User: A methionine lies amid the helices of this site on a BTB domain-containing protein from the Meloidogyne incognita group. How does my 67-residue minibinder meet it?

Target: MMNSMGRKYEDNEDRLRILKKSFIKMFEKETLADFVIKIDDETINTHRCVLAQNSEVFKRMLGQNMIEAKIGEIKIVDCSIDCFRAMLEFFYSGEIEINTFEKLGEDLYAIADKYEVVTLKEVCEQYMAMSIKFFAISFV

Starting binder: MIDDAIKAIIKALFAIREFKREFKENEDDGDPDTKELIAFLLEVAIELAEILEELREERRKERRKKQ

The predicted pose of the binder on its target:
Amino acid sequence: MMNSMGRKYEDNEDRLRILKKSFIKMFEKETLADFVIKIDDETINTHRCVLAQNSEVFKRMLGQNMIEAKIGEIKIVDCSIDCFRAMLEFFYSGEIEINTFEKLGEDLYAIADKYEVVTLKEVCEQYMAMSIKFFAISFV
Amino acid sequence: MIDDAIKAIIKALFAIREFKREFKENEDDGDPDTKELIAFLLEVAIELAEILEELREERRKERRKKQ
């Protein structure tokens, strides 16, 4: 049996990995999905509880039973499906990959502001600050 | 408010980054005036990034006080 301190740290990392995989799988498999995002001719099935937990806009819309909540769908006209999907994936995983931020960061920041997703706004701020620091070192 | 100032800085930093990308893609621009402009924008971006981090820390302090 390995020492408890080393095992406890490793066990916590494994627990976090398992939880992340479970939430990501719920999104990918659409397990018990109960809400539809429509963008152009495409759709994404997702979960009301995930939307409401991560976005104050969706929290109000779903909590006040607005028309989108009654129908169980919303039409998005102000961002690309790639951008909205990246935000949804963040809701389940807690992460934005650096390559995704490179391609979509400005759009992600705008959509996070529009839908009042505080956590994603903060991640975008952090990535931008790190990007400028790297940029300054590389350019000199 | 602090959040509005942070948003303005983030938008400015994205604009500077996009300008730098256009310069890199063109690579035909050995123009001294363009290089000088890029160097100036880099200095502005560094200062904005420092202000951004100060404002983010101020925001964190205010959120702790509200608890």

Model: Binder helix 1 surrounds that residue, Met128, with Ile10, Leu13, Phe14 and Arg17, while helix 2 spans the target from Phe139 to Glu122. Residues numbered above 100 are always the target's, the rest the binder's. Every structure and outcome here is computed, with no binding measured.

User: Does binding get worse or better with K7R/L13K?

Model: Far worse, the prediction says. Lys7 originally forms a salt bridge with Asp113, and Leu13 rests against Met128 and Ile132. The mutant cannot be placed reliably, perhaps because Lys13 brings charge onto that greasy patch. The starting design remains the current lead.

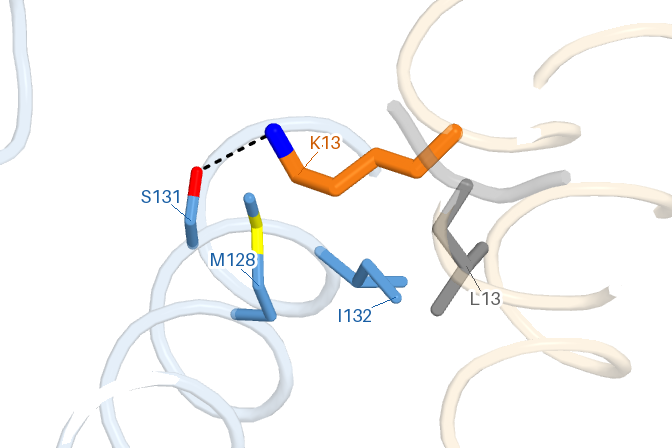
L13K beside target Met128, Ser131 and Ile132, with the old side chain gray, the new one orange and target residues blue. Here and below, any dashes link polar atoms that lie close in one sampled model; a bond that most other predictions lack is treated as absent in the text.

User: Does L13Y/I38Y leave affinity intact?

Model: No, predicted affinity drops. Leu13 and Ile38, which touches Phe139, both become bulkier. The rings may crowd the interface, but no trustworthy arrangement emerges to confirm that.

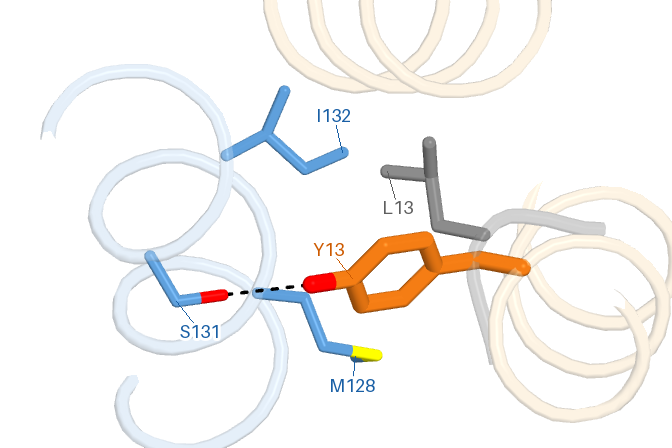
L13Y beside target Met128, Ser131 and Ile132.

User: Assess whether I6G/K20Y damages binding.

Model: It doesn't; modelled binding is about the same. Gly6 gives up the Glu125 contact, while Tyr20 keeps Phe135 and adds Phe139. Losses and gains may cancel, and neither mutation is kept.

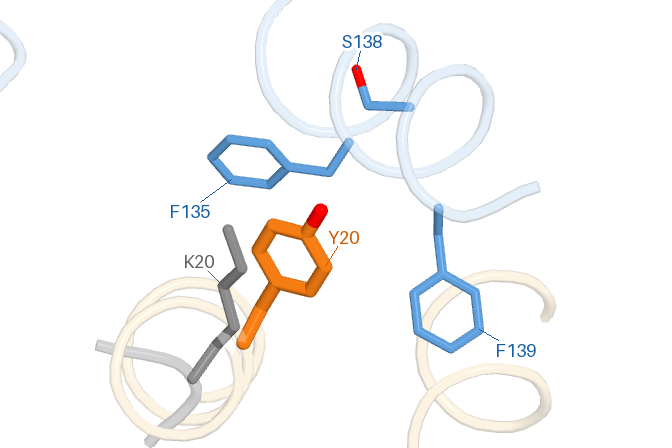
K20Y near target Phe135, Ser138 and Phe139.

User: Tell me if K7P/I38Q/E53L compromises binding.

Model: Yes, predicted binding is compromised. Leu53 settles against Ala129, but Pro7 loses the Asp113 salt bridge and Gln38 leaves Phe139. Proline may also disturb helix 1.

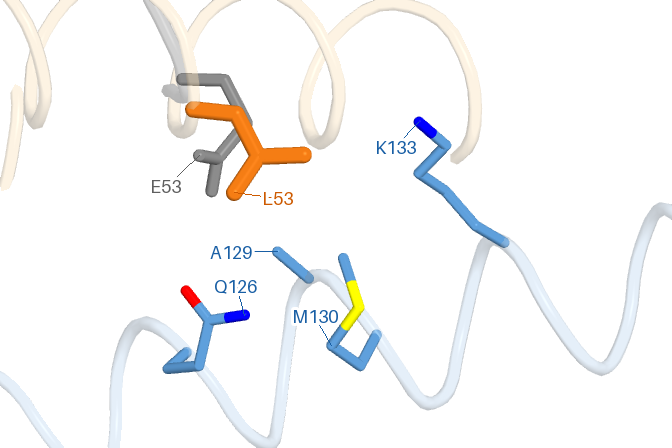
E53L among target Gln126, Ala129, Met130 and Lys133.

User: How does R17E/L42I/A49L stack up against the current lead?

Model: Roughly level in the prediction, so it isn't adopted. Glu17 trades the Glu102 salt bridge for a hydrogen bond to Ser131 and contact with Ile132. Ile42 keeps leucine's partners, and Leu49 adds Ala129, though Ile46 leaves Ala136.

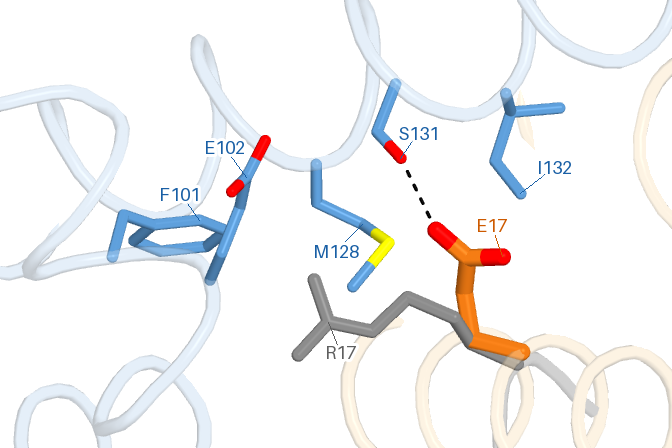
R17E with target Glu102, Met128, Ser131 and Ile132.

User: Does I6T/R17Y/K20F weaken or strengthen the association?

Model: It is predicted to strengthen it greatly, making this mutant the current lead. Thr6 still touches Glu125. Tyr17 loses the Glu102 salt bridge but lies against Met128 and Ser131, and Phe20 reaches Ile132 as well as Phe135. Nearby, Phe23 gains Phe139. Rings plausibly suit this largely nonpolar stretch better than charges, though no single mutation can take the credit.

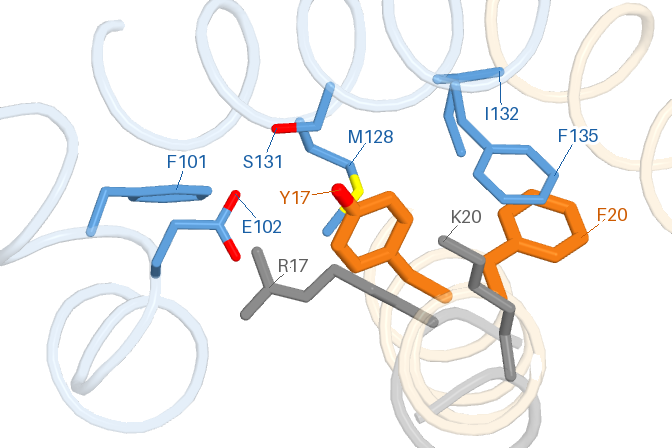
R17Y/K20F with target Glu102, Met128, Ser131, Ile132 and Phe135.

User: Is binding worse or better with Y17K/I46L?

Model: Much worse, by the prediction. Lys17 restores the Glu102 salt bridge and Leu46 gains contacts, yet Phe20 loses Ile132 and Phe23 loses Phe139. Tyrosine may help seat those neighboring rings.

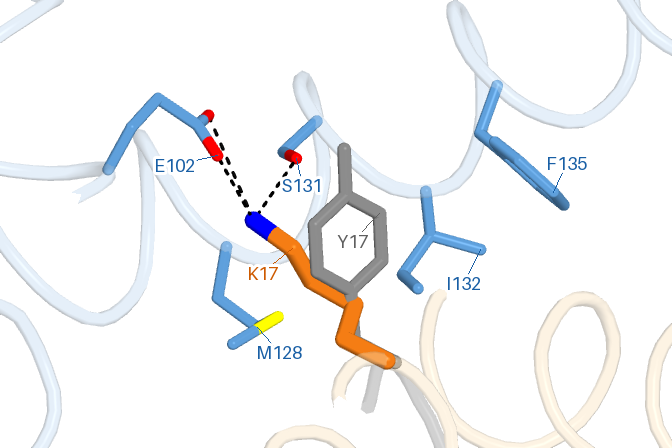
Y17K with target Glu102, Met128 and Ser131.

User: Is affinity preserved with R21K/L42M?

Model: No, computed affinity falls. Lys21 keeps arginine's hydrogen bond to the Glu102 backbone but loses the salt bridge. Met42 holds Ala136 and Phe139 but releases Phe135. Either loss could matter.

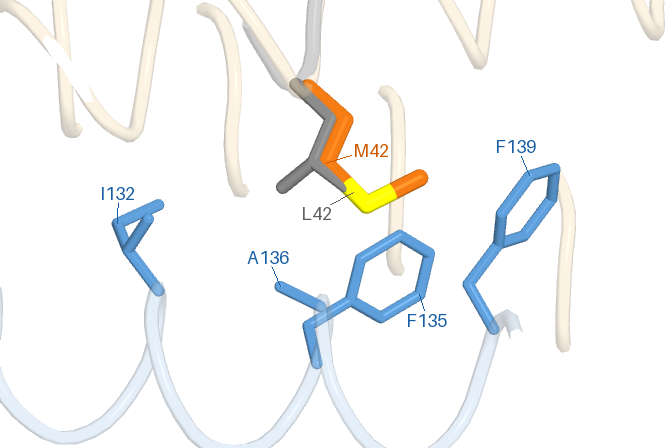
L42M near target Ile132, Phe135, Ala136 and Phe139.

User: Does F14D/F20V/L42A damage binding?

Model: It does; predicted binding suffers badly, and the binder's placement becomes uncertain. In the current lead, Phe14 nestles among Phe101, Gly105, Glu106, Tyr109 and Met128. Aspartate would probably bury a negative charge beside Glu106, while Val20 and Ala42 offer Phe135 less nonpolar surface.

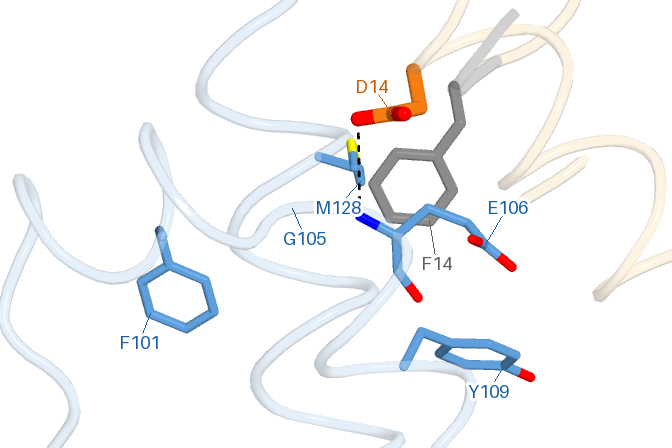
F14D among target Phe101, Gly105, Glu106, Tyr109 and Met128.

User: Tell me whether F14K/K24M/R56H compromises binding.

Model: Yes, severely in the prediction, which yields no dependable complex. The mutant removes the Phe14 ring, Lys24 beside Phe135, and Arg56, which pairs with Glu125. Their separate costs are unknown.

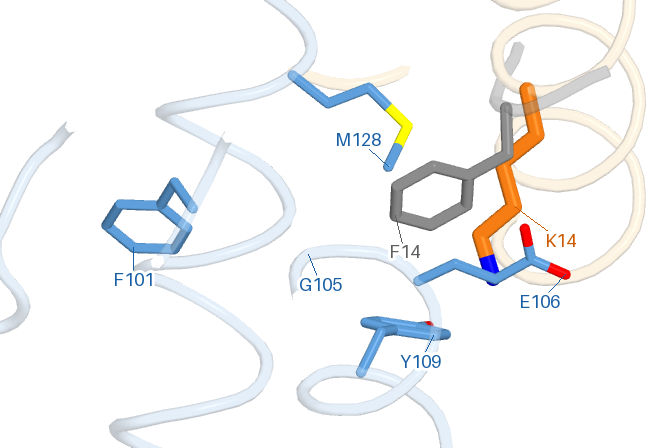
F14K among target Phe101, Gly105, Glu106, Tyr109 and Met128.

User: How does F14M/R21K/R59Y compare with the current lead?

Model: Far behind on modelled binding, with no clear docking position. Methionine is nonpolar but may not fill the space as a flat ring does. The mutant also replaces arginines that pair with Glu102, Glu122 and Glu125.

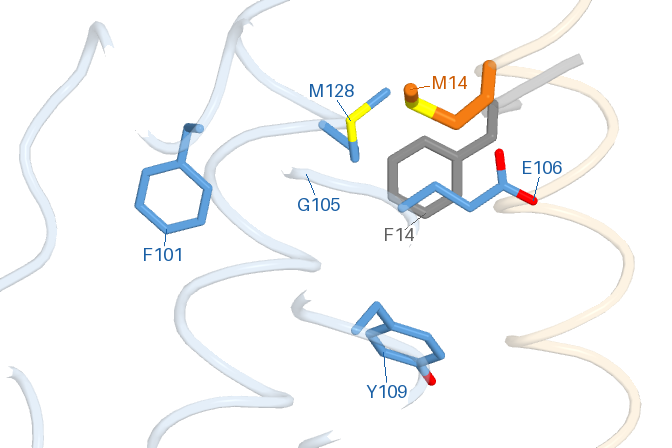
F14M among target Phe101, Gly105, Glu106, Tyr109 and Met128.

User: Does Y17E/R56L weaken or strengthen the association?

Model: It is expected to weaken it sharply. Glu17 still reaches Met128 and Ser131, but Leu56 cannot form the Glu125 salt bridge, and Arg21 loses its own with Glu102. Added negative charge probably suits this acidic target poorly.

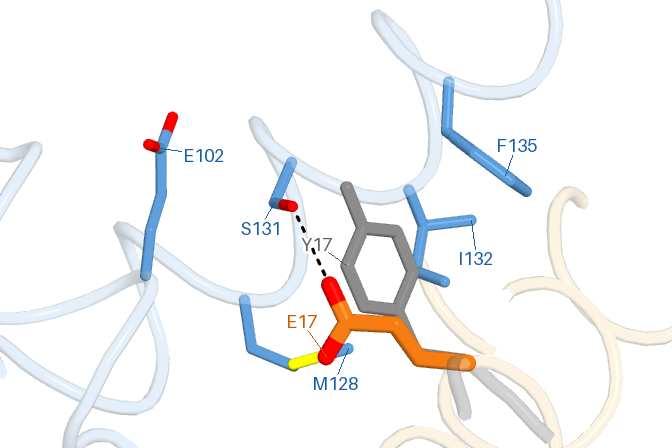
Y17E with target Glu102, Met128 and Ser131.

User: Does binding get worse or better with I10V/F14W?

Model: Far worse, as modelled. The shorter Val10 keeps Tyr109 but loses Glu125 and Met128, while the larger Trp14 loses Phe101 and Tyr109. Both remain hydrophobic, which suggests that shape matters here.

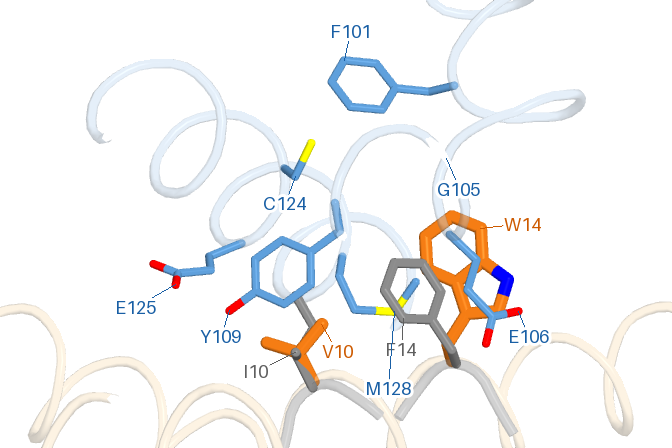
I10V/F14W with target Phe101, Tyr109, Glu125 and Met128.

User: Does K7E/L13I leave affinity intact?

Model: No, predicted affinity plunges, leaving no reliable geometry to inspect. Glu7 may repel Asp113, lysine's former partner, and isoleucine, branching closer to the backbone, may fit Met128 and Ile132 less well than leucine.

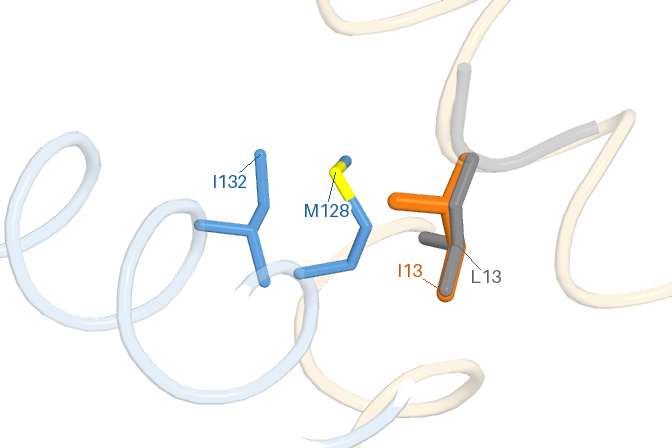
L13I beside target Met128 and Ile132.

User: Assess whether I46A/R59H damages binding.

Model: It does; computed binding suffers heavily, with no convincing placement. Ile46 only grazes the target, whereas Arg59 pairs with Glu122 and Glu125, a role that the shorter, mostly neutral histidine is unlikely to fill. Ala46 could also loosen the binder's own packing.

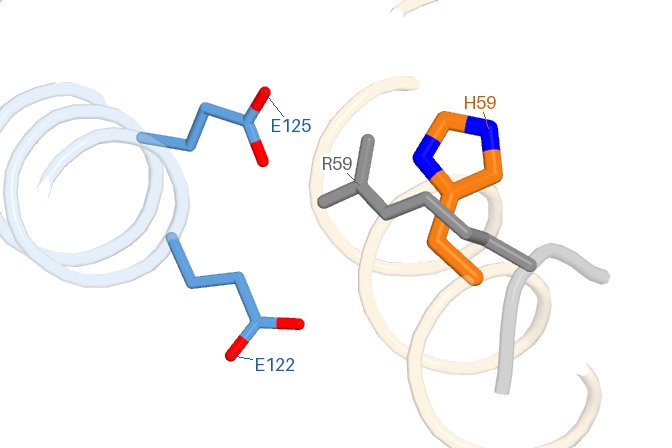
R59H near target Glu122 and Glu125.

User: Tell me if R59Y/R63K compromises binding.

Model: Yes, binding is predicted to weaken. Both arginines' salt bridges disappear: Tyr59 makes no lasting contact, and Lys63 leaves Glu122 and merely brushes Val118. A new bridge from Arg60 to Glu122 apparently doesn't compensate.

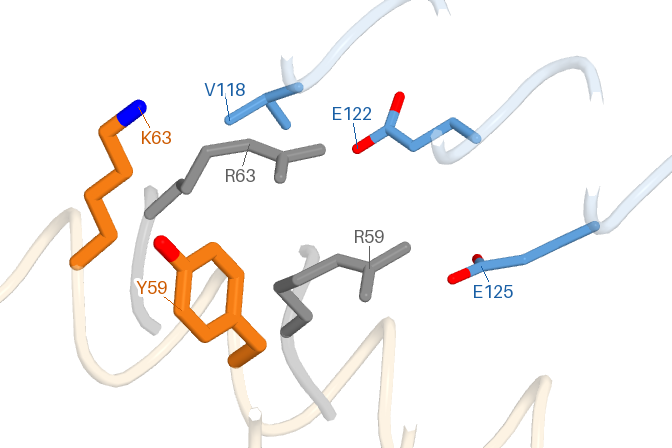
R59Y/R63K near target Val118, Glu122 and Glu125.

User: How does F23L/K35G stack up against the current lead?

Model: Far behind, according to the prediction. Phe23 lies against Phe135 and Phe139, and Lys35 skims Phe139; neither replacement holds a contact. Losing the ring may loosen this aromatic cluster, and glycine may destabilize helix 2.

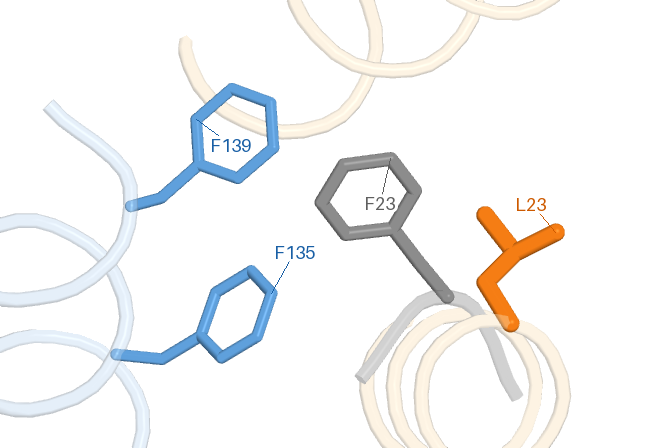
F23L beside target Phe135 and Phe139.

User: Does K11Y/F20M weaken or strengthen the association?

Model: It strengthens the predicted association, and both mutations join the current lead. Lys11 has no consistent partner, whereas Tyr11 leans on Glu106 and Tyr109. Met20 keeps Phe135 but loses Ile132, and Tyr17 now touches both. The added tyrosine surface may explain the gain, though it isn't tested alone.

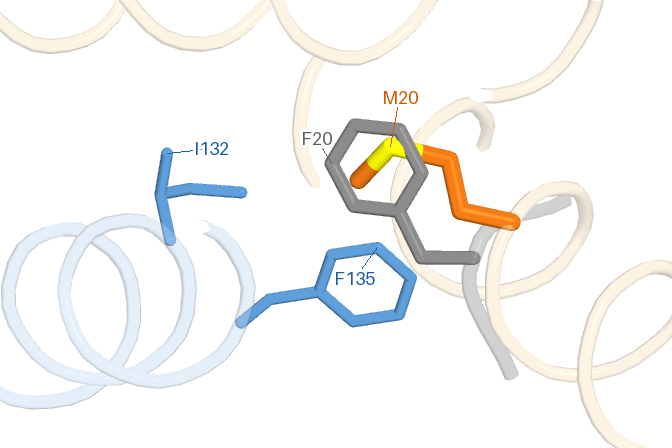
F20M beside target Ile132 and Phe135.

User: Which design is best overall?

Model: The one carrying I6T/K11Y/R17Y/K20M. It is predicted to bind far better than the start, with a confidently modelled interface.

Final binder: MIDDATKAIIYALFAIYEFMREFKENEDDGDPDTKELIAFLLEVAIELAEILEELREERRKERRKKQ

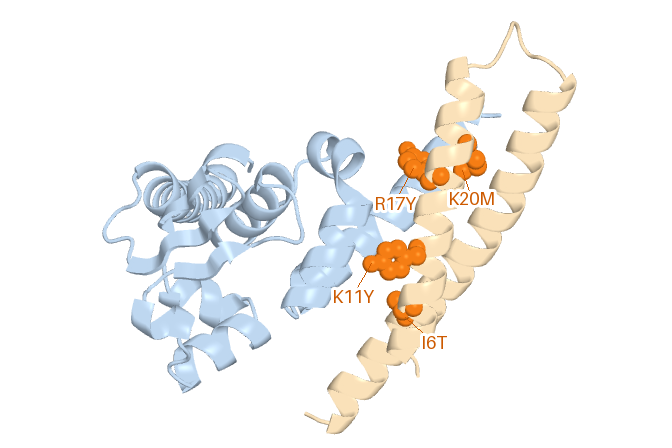
The final complex, with the target pale blue, the binder pale orange and side chains that differ from the start as orange spheres.

User: What does this target want from a binder?

Model: The predictions favor a closely fitted nonpolar center flanked by positive charges, although every mutant combines changes, so individual preferences are inferences.

Around target Met128, they favor aliphatic Ile10 and Leu13 with aromatic Phe14 and Tyr17, whose hydroxyl can also hydrogen-bond to Glu102. Tyr11 extends that surface over Glu106 and Tyr109. Target Phe135 and Phe139 take hydrophobic cover from Phe23, Ile38, Leu42 and methionine or phenylalanine at position 20.

The target's acids pair with long basic side chains: Lys7 with Asp113, Arg21 with Glu102, and Arg56, Arg59 and Arg63 with the Glu122 and Glu125 patch.

The predictions argue against charge at positions 13 and 14, reshaping the central side chains even conservatively, removing the rings at 17 and 23, and giving up those flanking salt bridges.